The site in question on phage antitermination protein Q from Moraxella is rich in arginine and lysine, with acidic groups and an aromatic ring set among them. Those long basic side chains are charged at the tip and greasy along the stem, so a binder has to deal with both kinds of chemistry in a small space. All the structures and binding effects described here are computed, and none has been measured.

The target sequence is: MNEYKEWGKWVRHDPDRLSAKSSWGLVMRNNVPMGYDNYRMTDERGCQIDAAVASLASYSKVCAHVFVMTYVYGWSRDKIAKEYMTELMYQNTGRKATRFDVKDRLLVAEGYVAGITNIC

The starting design, a 70-residue minibinder, is: MKKYKNWTLEEKVEYQIGDLKHYVANGETAEDFFAELKEDLKDDKELLSAVAQEAAKDPDYAEGVKKVMQ

Modelled complex:
Amino acid sequence: MNEYKEWGKWVRHDPDRLSAKSSWGLVMRNNVPMGYDNYRMTDERGCQIDAAVASLASYSKVCAHVFVMTYVYGWSRDKIAKEYMTELMYQNTGRKATRFDVKDRLLVAEGYVAGITNIC
Amino acid sequence: MKKYKNWTLEEKVEYQIGDLKHYVANGETAEDFFAELKEDLKDDKELLSAVAQEAAKDPDYAEGVKKVMQ
Repeated sequence: MNEYKEWGKWVRHDPDRLSAKSSWGLVMRNNVPMGYDNYRMTDERGCQIDAAVASLASYSKVCAHVFVMTYVYGWSRDKIAKEYMTELMYQNTGRKATRFDVKDRLLVAEGYVAGITNIC
Repeated sequence: MKKYKNWTLEEKVEYQIGDLKHYVANGETAEDFFAELKEDLKDDKELLSAVAQEAAKDPDYAEGVKKVMQ
């Protein structure tokens, strides 16, 4: 059902499928939890989603990170909030990130990726 | 600020209560928050119990806590 969960499985089969060239992309790729679950994702569709995520990274690095952590790493909203977003938000705003802050970034990321990969 | 692994129990409880407040302030329910928290903390019953105890002190959250933590 969830295409992005299938994309996550597709990436976990081969972390080099996460093609970002920047230092953030190298870190993300090196932390992919390899696994061999069955997936329903063609290589063409997988590459389209990867390209959209790379584009998202140029628009909002945080939204791209949250998308990858959710679908490729399988992190919960709580884990992303407390271990990734809180340090970033605390430095800029003085408050810790919450599950809702993560949900908000994920919705932006999903809309962005869908807009690019499903251009009607 | 320090990494999550170095937070005290008190700091972790305070964090989750702040998260709960923000979650409900944005139109979600305490019941849904605790359903998610119960899964997130399935391997940390001490923290889960401590957060539930603290949240139950506020009548705005007590019913949602009770429904999930039964």

In the starting model, the binder's N-terminal loop and part of its first helix lie against target K82 and K96. The rest of that helix meets target T98, R99 and F100, while the second helix approaches R99 and D78. Each trial makes one replacement in the incumbent, the best design so far, which initially is this starting sequence.

The first trial is N26→R, and relative to the incumbent it gives a far poorer predicted binder. Binder N26, on the first helix, rests against target F100. The variant has no reliable docked model, so there are no new contacts to read, but a long cation is plausibly a poor fit beside such a basic surface.

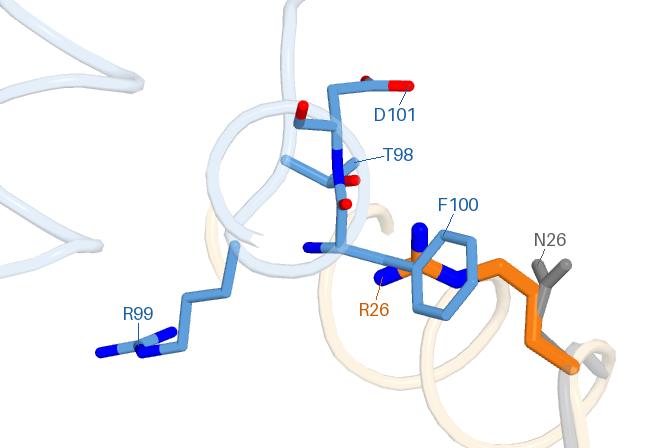
N26→R laid onto the earlier pose near target T98, R99, F100 and D101, with the old side chain gray, the new one orange and target residues blue. Only one of the repeated predictions is pictured each time, with dashes for its possible hydrogen bonds; only those that persist from model to model count as bonds in the text.

When E36→R is introduced, predicted binding is greatly weakened. Binder E36, on the second helix, lies against target R99 and forms a salt bridge with it. The variant cannot be placed with confidence, and I suspect repulsion from bringing one guanidinium up to another.

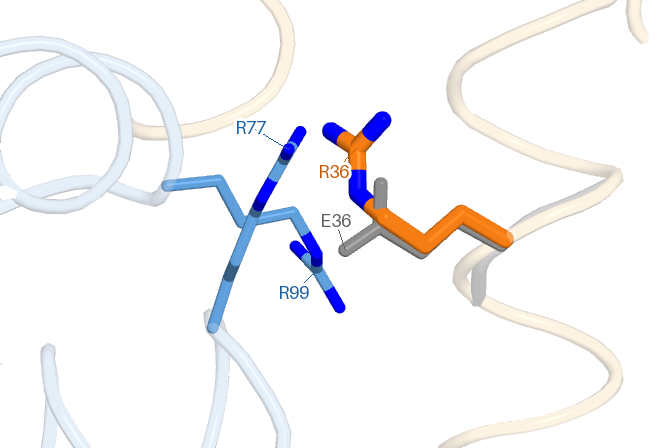
E36→R superimposed on the earlier pose, with target R77 and R99.

With E36→D in place, the target is expected to be engaged worse than by the incumbent, though the drop is less severe. Aspartate keeps the charge but is one methylene shorter, and again the pose is uncertain. Negative charge alone is evidently not enough, and reach toward the target may matter.

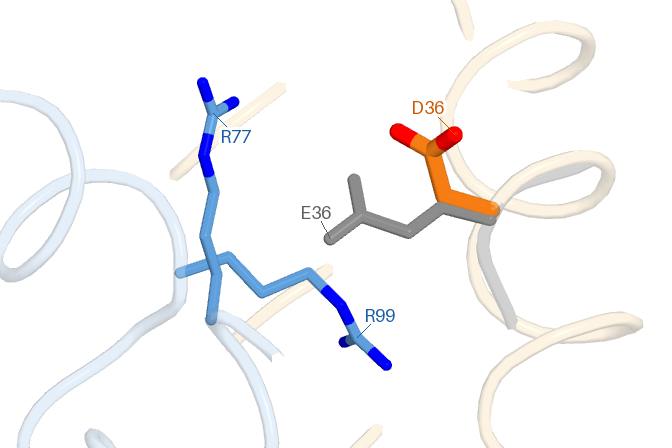
E36→D superimposed on the earlier pose, with target R77 and R99.

Next comes D19→E, which computes as far worse. From the first helix, binder D19 touches target T98 and R99, hydrogen-bonds to the R99 backbone and pairs with its charge, all while sitting close to the like-charged target D78. No dependable pose emerges for glutamate. My inference is that this position is too tight for a longer side chain.

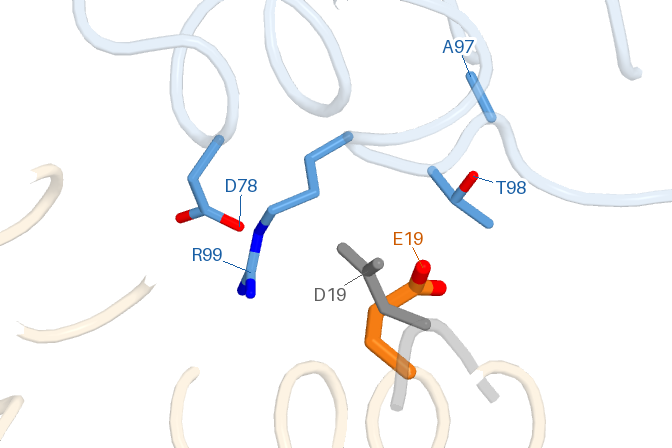
D19→E in close-up, with target D78, A97, T98 and R99.

Compared with the incumbent, F33→Q makes a much poorer binder in the prediction. Binder F33, on the second helix, lies against target R99, and an aromatic face suits both the stem and the flat cationic head of an arginine. Glutamine offers no such face, which may be why the variant finds no convincing placement.

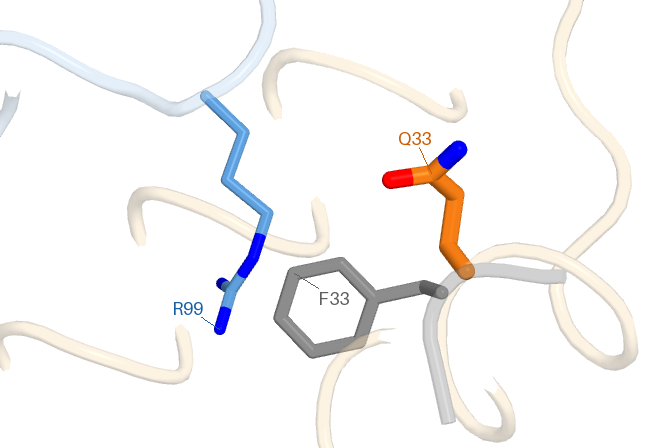
F33→Q overlaid on the earlier pose, beside target R99.

Introducing Y4→H sharply weakens modelled binding. Binder Y4, in the N-terminal loop, leans on target K82 and hydrogen-bonds to it. Histidine is shorter and has less ring surface, so it may serve neither purpose well, although the variant's pose is too uncertain to check.

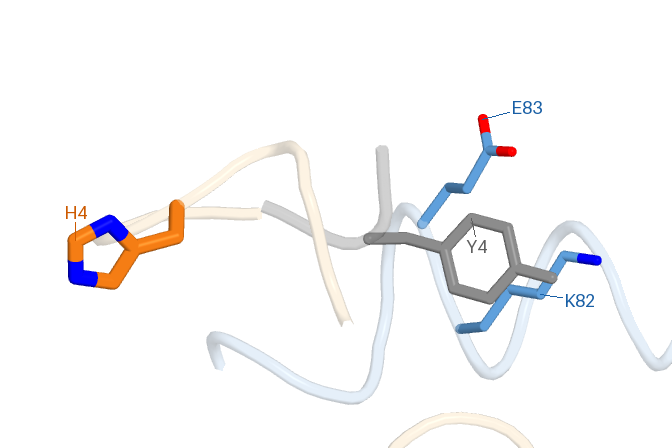
Y4→H overlaid on the earlier pose, with target K82 and E83.

With Y15→W, predicted engagement is far worse than the incumbent's. Binder Y15, on the first helix, fits against target K82 and K96 and makes a hydrogen bond to the backbone of target A97. The variant yields no trustworthy complex. Tryptophan is bulkier and lacks the hydroxyl, so it probably cannot reproduce that combination.

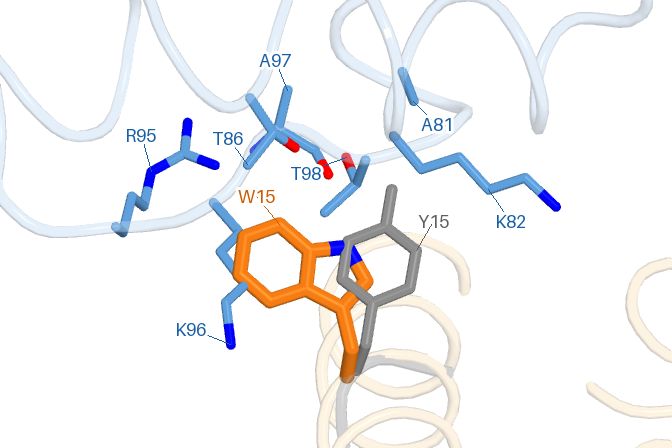
Y15→W laid onto the earlier pose, among target A81, K82, T86, R95, K96, A97 and T98.

The replacement F33→T also comes out far worse in the calculation, with no settled pose. Threonine is small and β-branched, and would leave target R99 without the binder's ring. It may also support the second helix less well, so fold and interface effects cannot be separated.

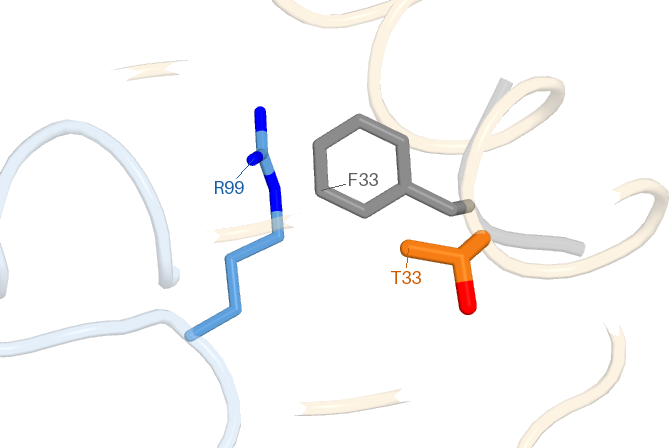
F33→T laid onto the earlier pose, beside target R99.

Against the incumbent, H22→Q gives a much weaker predicted binder. Binder H22, on the first helix, hydrogen-bonds to target T98 and nestles against both T98 and F100. Glutamine can make hydrogen bonds too, which suggests that the ring's shape and rigidity count, but there is no secure model to confirm it.

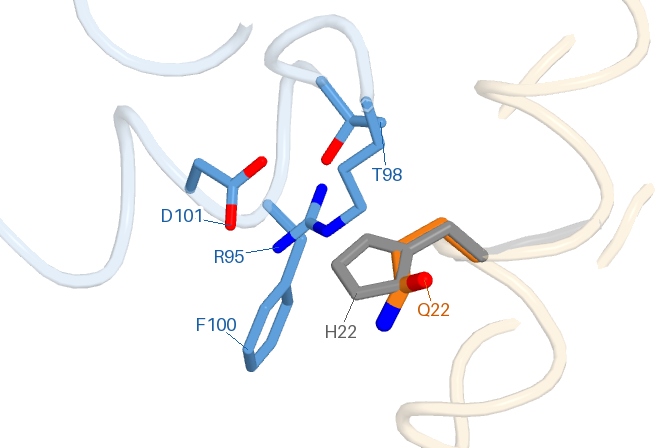
H22→Q superimposed on the earlier pose, with target R95, T98, F100 and D101.

When Y15→Q is introduced, computed binding falls steeply and the docking is again unresolved. Glutamine keeps a polar tip but gives up the ring that lies against target K82 and K96. Taken with the tryptophan result, this suggests that the position needs both tyrosine's shape and its hydroxyl.

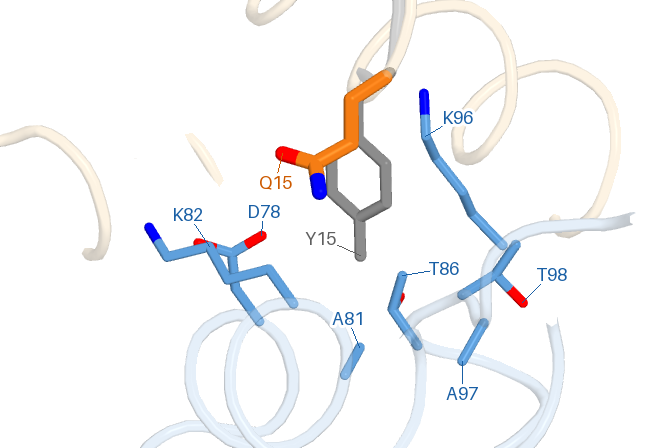
Y15→Q superimposed on the earlier pose, among target D78, A81, K82, T86, K96, A97 and T98.

With L41→Y in place, the target is predicted to be engaged far better than by the incumbent. Binder L41, on the second helix, makes no consistent contact with the target, whereas tyrosine lies against target D78 and hydrogen-bonds to both D78 and K82. A hydroxyl can donate and accept, which suits an acid and an amine side by side. Elsewhere, binder Y23 and E28 gain contact with target F100, and binder D40 stops pressing on the like-charged D78. The benefit may therefore combine new bonds with a slight reseating of the interface. This variant becomes the incumbent.

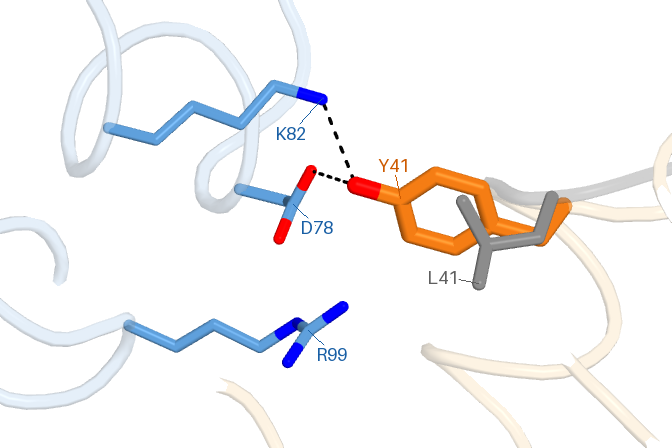
L41→Y in close-up, with target D78, K82 and R99.

On this background, F33→D is computed to be far worse, and its pose is undetermined. A carboxylate could in principle pair with target R99, yet it fares badly, as glutamine and threonine do. All three results point to a need for a large hydrophobic side chain here, for covering R99, for the binder's own packing, or for both.

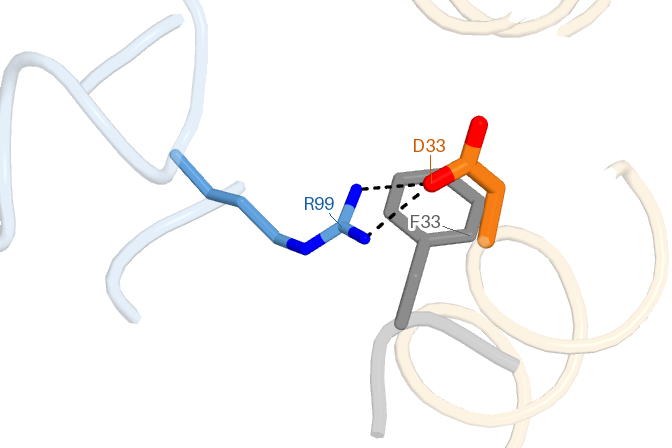
F33→D in close-up, beside target R99.

Relative to the incumbent, Y23→W makes a better predicted binder. Binder Y23, on the first helix, lies against target R99 and F100. Tryptophan keeps both contacts and extends to target K103, and its broader ring is a natural partner for a phenyl group and two basic side chains, which probably accounts for the gain. The replacement is kept, so the incumbent now carries L41→Y/Y23→W.

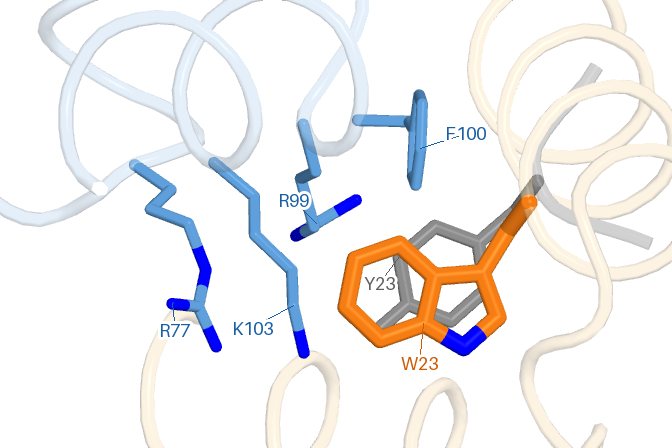
Y23→W in close-up, with target R77, R99, F100 and K103.

Introducing D19→S leaves predicted binding essentially unchanged. Serine still touches target T98 but loses all of aspartate's contacts with R99, and binder Q16 loses its hydrogen bond to R99 too. In exchange, neither position 19 nor binder D40 now puts a negative charge close to target D78, and the effects may cancel. Together with the glutamate result, obtained on the starting design, this suggests that size matters more than charge here. The incumbent keeps D19.

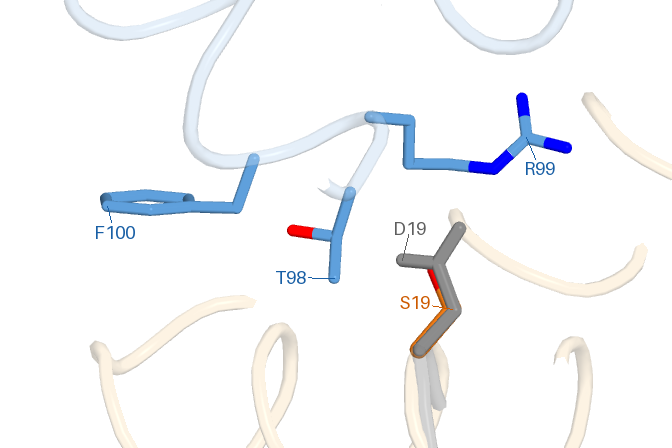
D19→S in close-up, with target T98, R99 and F100.

With T29→S, the model engages the target about as well as the incumbent does. Position 29 lies in the loop between the binder's first two helices, and neither residue has a lasting contact with the target. Losing a methyl group there appears to matter little, and T29 stays.

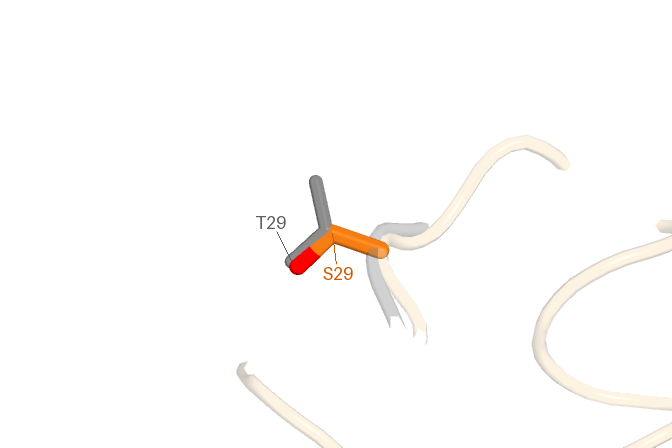
T29→S in close-up, with no target residue near enough to draw.

For A35→K, the computed result is about the same as the incumbent's. Although this position is on the second helix, neither alanine nor lysine makes steady contact with the target. An added positive charge seems tolerable away from the interface, but the replacement is not carried forward.

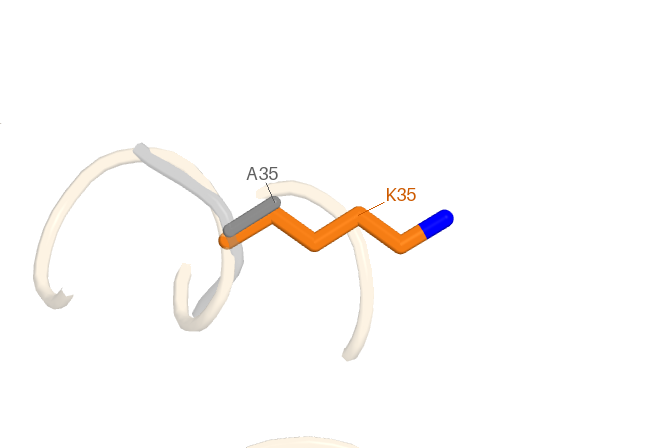
A35→K in close-up, with no target residue near enough to draw.

Set against the incumbent, E36→Y gives a roughly equivalent predicted binder. In the current model, binder E36 forms salt bridges with both target R77 and R99 and lies against R99. Tyrosine trades all that for a hydrogen bond to R77. The salt bridges are thus dispensable on this background, and the common thread with the earlier replacements may be a need for enough reach without a positive charge. E36 is retained.

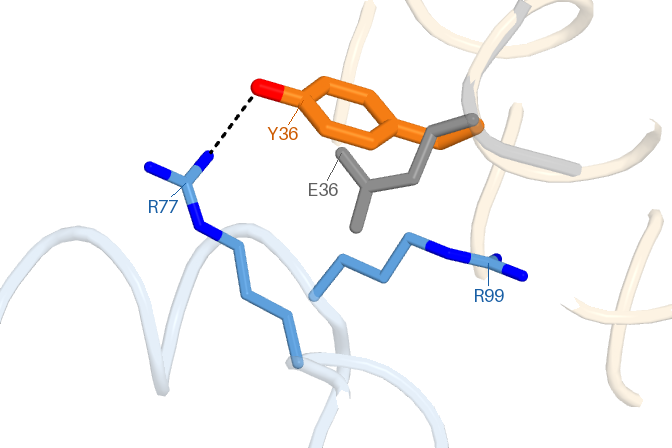
E36→Y in close-up, with target R77 and R99.

When W7→S is introduced, modelled binding hardly changes. Binder W7, in the N-terminal loop, rests on target K96. Serine loses that contact, and binder E36 also stops lying against target R99. The contacts do not explain why this costs so little, though binder M1 and Y15 also cover K96. The incumbent stands.

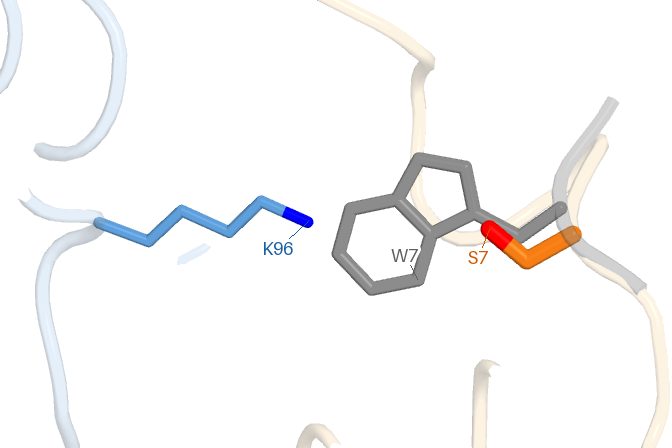
W7→S in close-up, beside target K96.

The best design overall carries L41→Y/Y23→W. It is predicted to bind far better than the start, and its interface is modelled with confidence.

Its sequence is: MKKYKNWTLEEKVEYQIGDLKHWVANGETAEDFFAELKEDYKDDKELLSAVAQEAAKDPDYAEGVKKVMQ

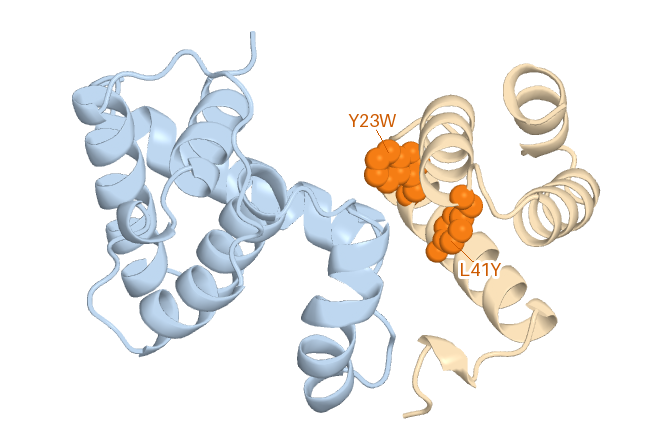
The whole final complex, with the target pale blue, the binder pale orange and the side chains of L41→Y/Y23→W as orange spheres.

What the predictions favor against this target is aromatic surface laid along its basic side chains, with well-placed hydrogen bonds. Target R99 is the hub, flanked by binder F33 and W23 and paired with binder D19, E36 and D40. Tryptophan at 23 also spans target F100 and K103, with binder H22 and N26 best retained beside F100 and binder E28 pairing with K103. Around target D78, K82 and K96, the preference is for tyrosines at binder positions 4, 15 and 41, the last bridging D78 and K82.

The acidic residues tested are more negotiable than these rings: position 19 takes a short side chain, aspartate or serine, and position 36 a longer one, glutamate or tyrosine. Positions 7, 29 and 35 tolerate the changes tried. The models argue against arginine at 26 or 36, lengthening 19 to glutamate, shortening 36 to aspartate, histidine at 4, tryptophan at 15, and exchanging the rings at 15, 22 or 33 for non-aromatic polar side chains.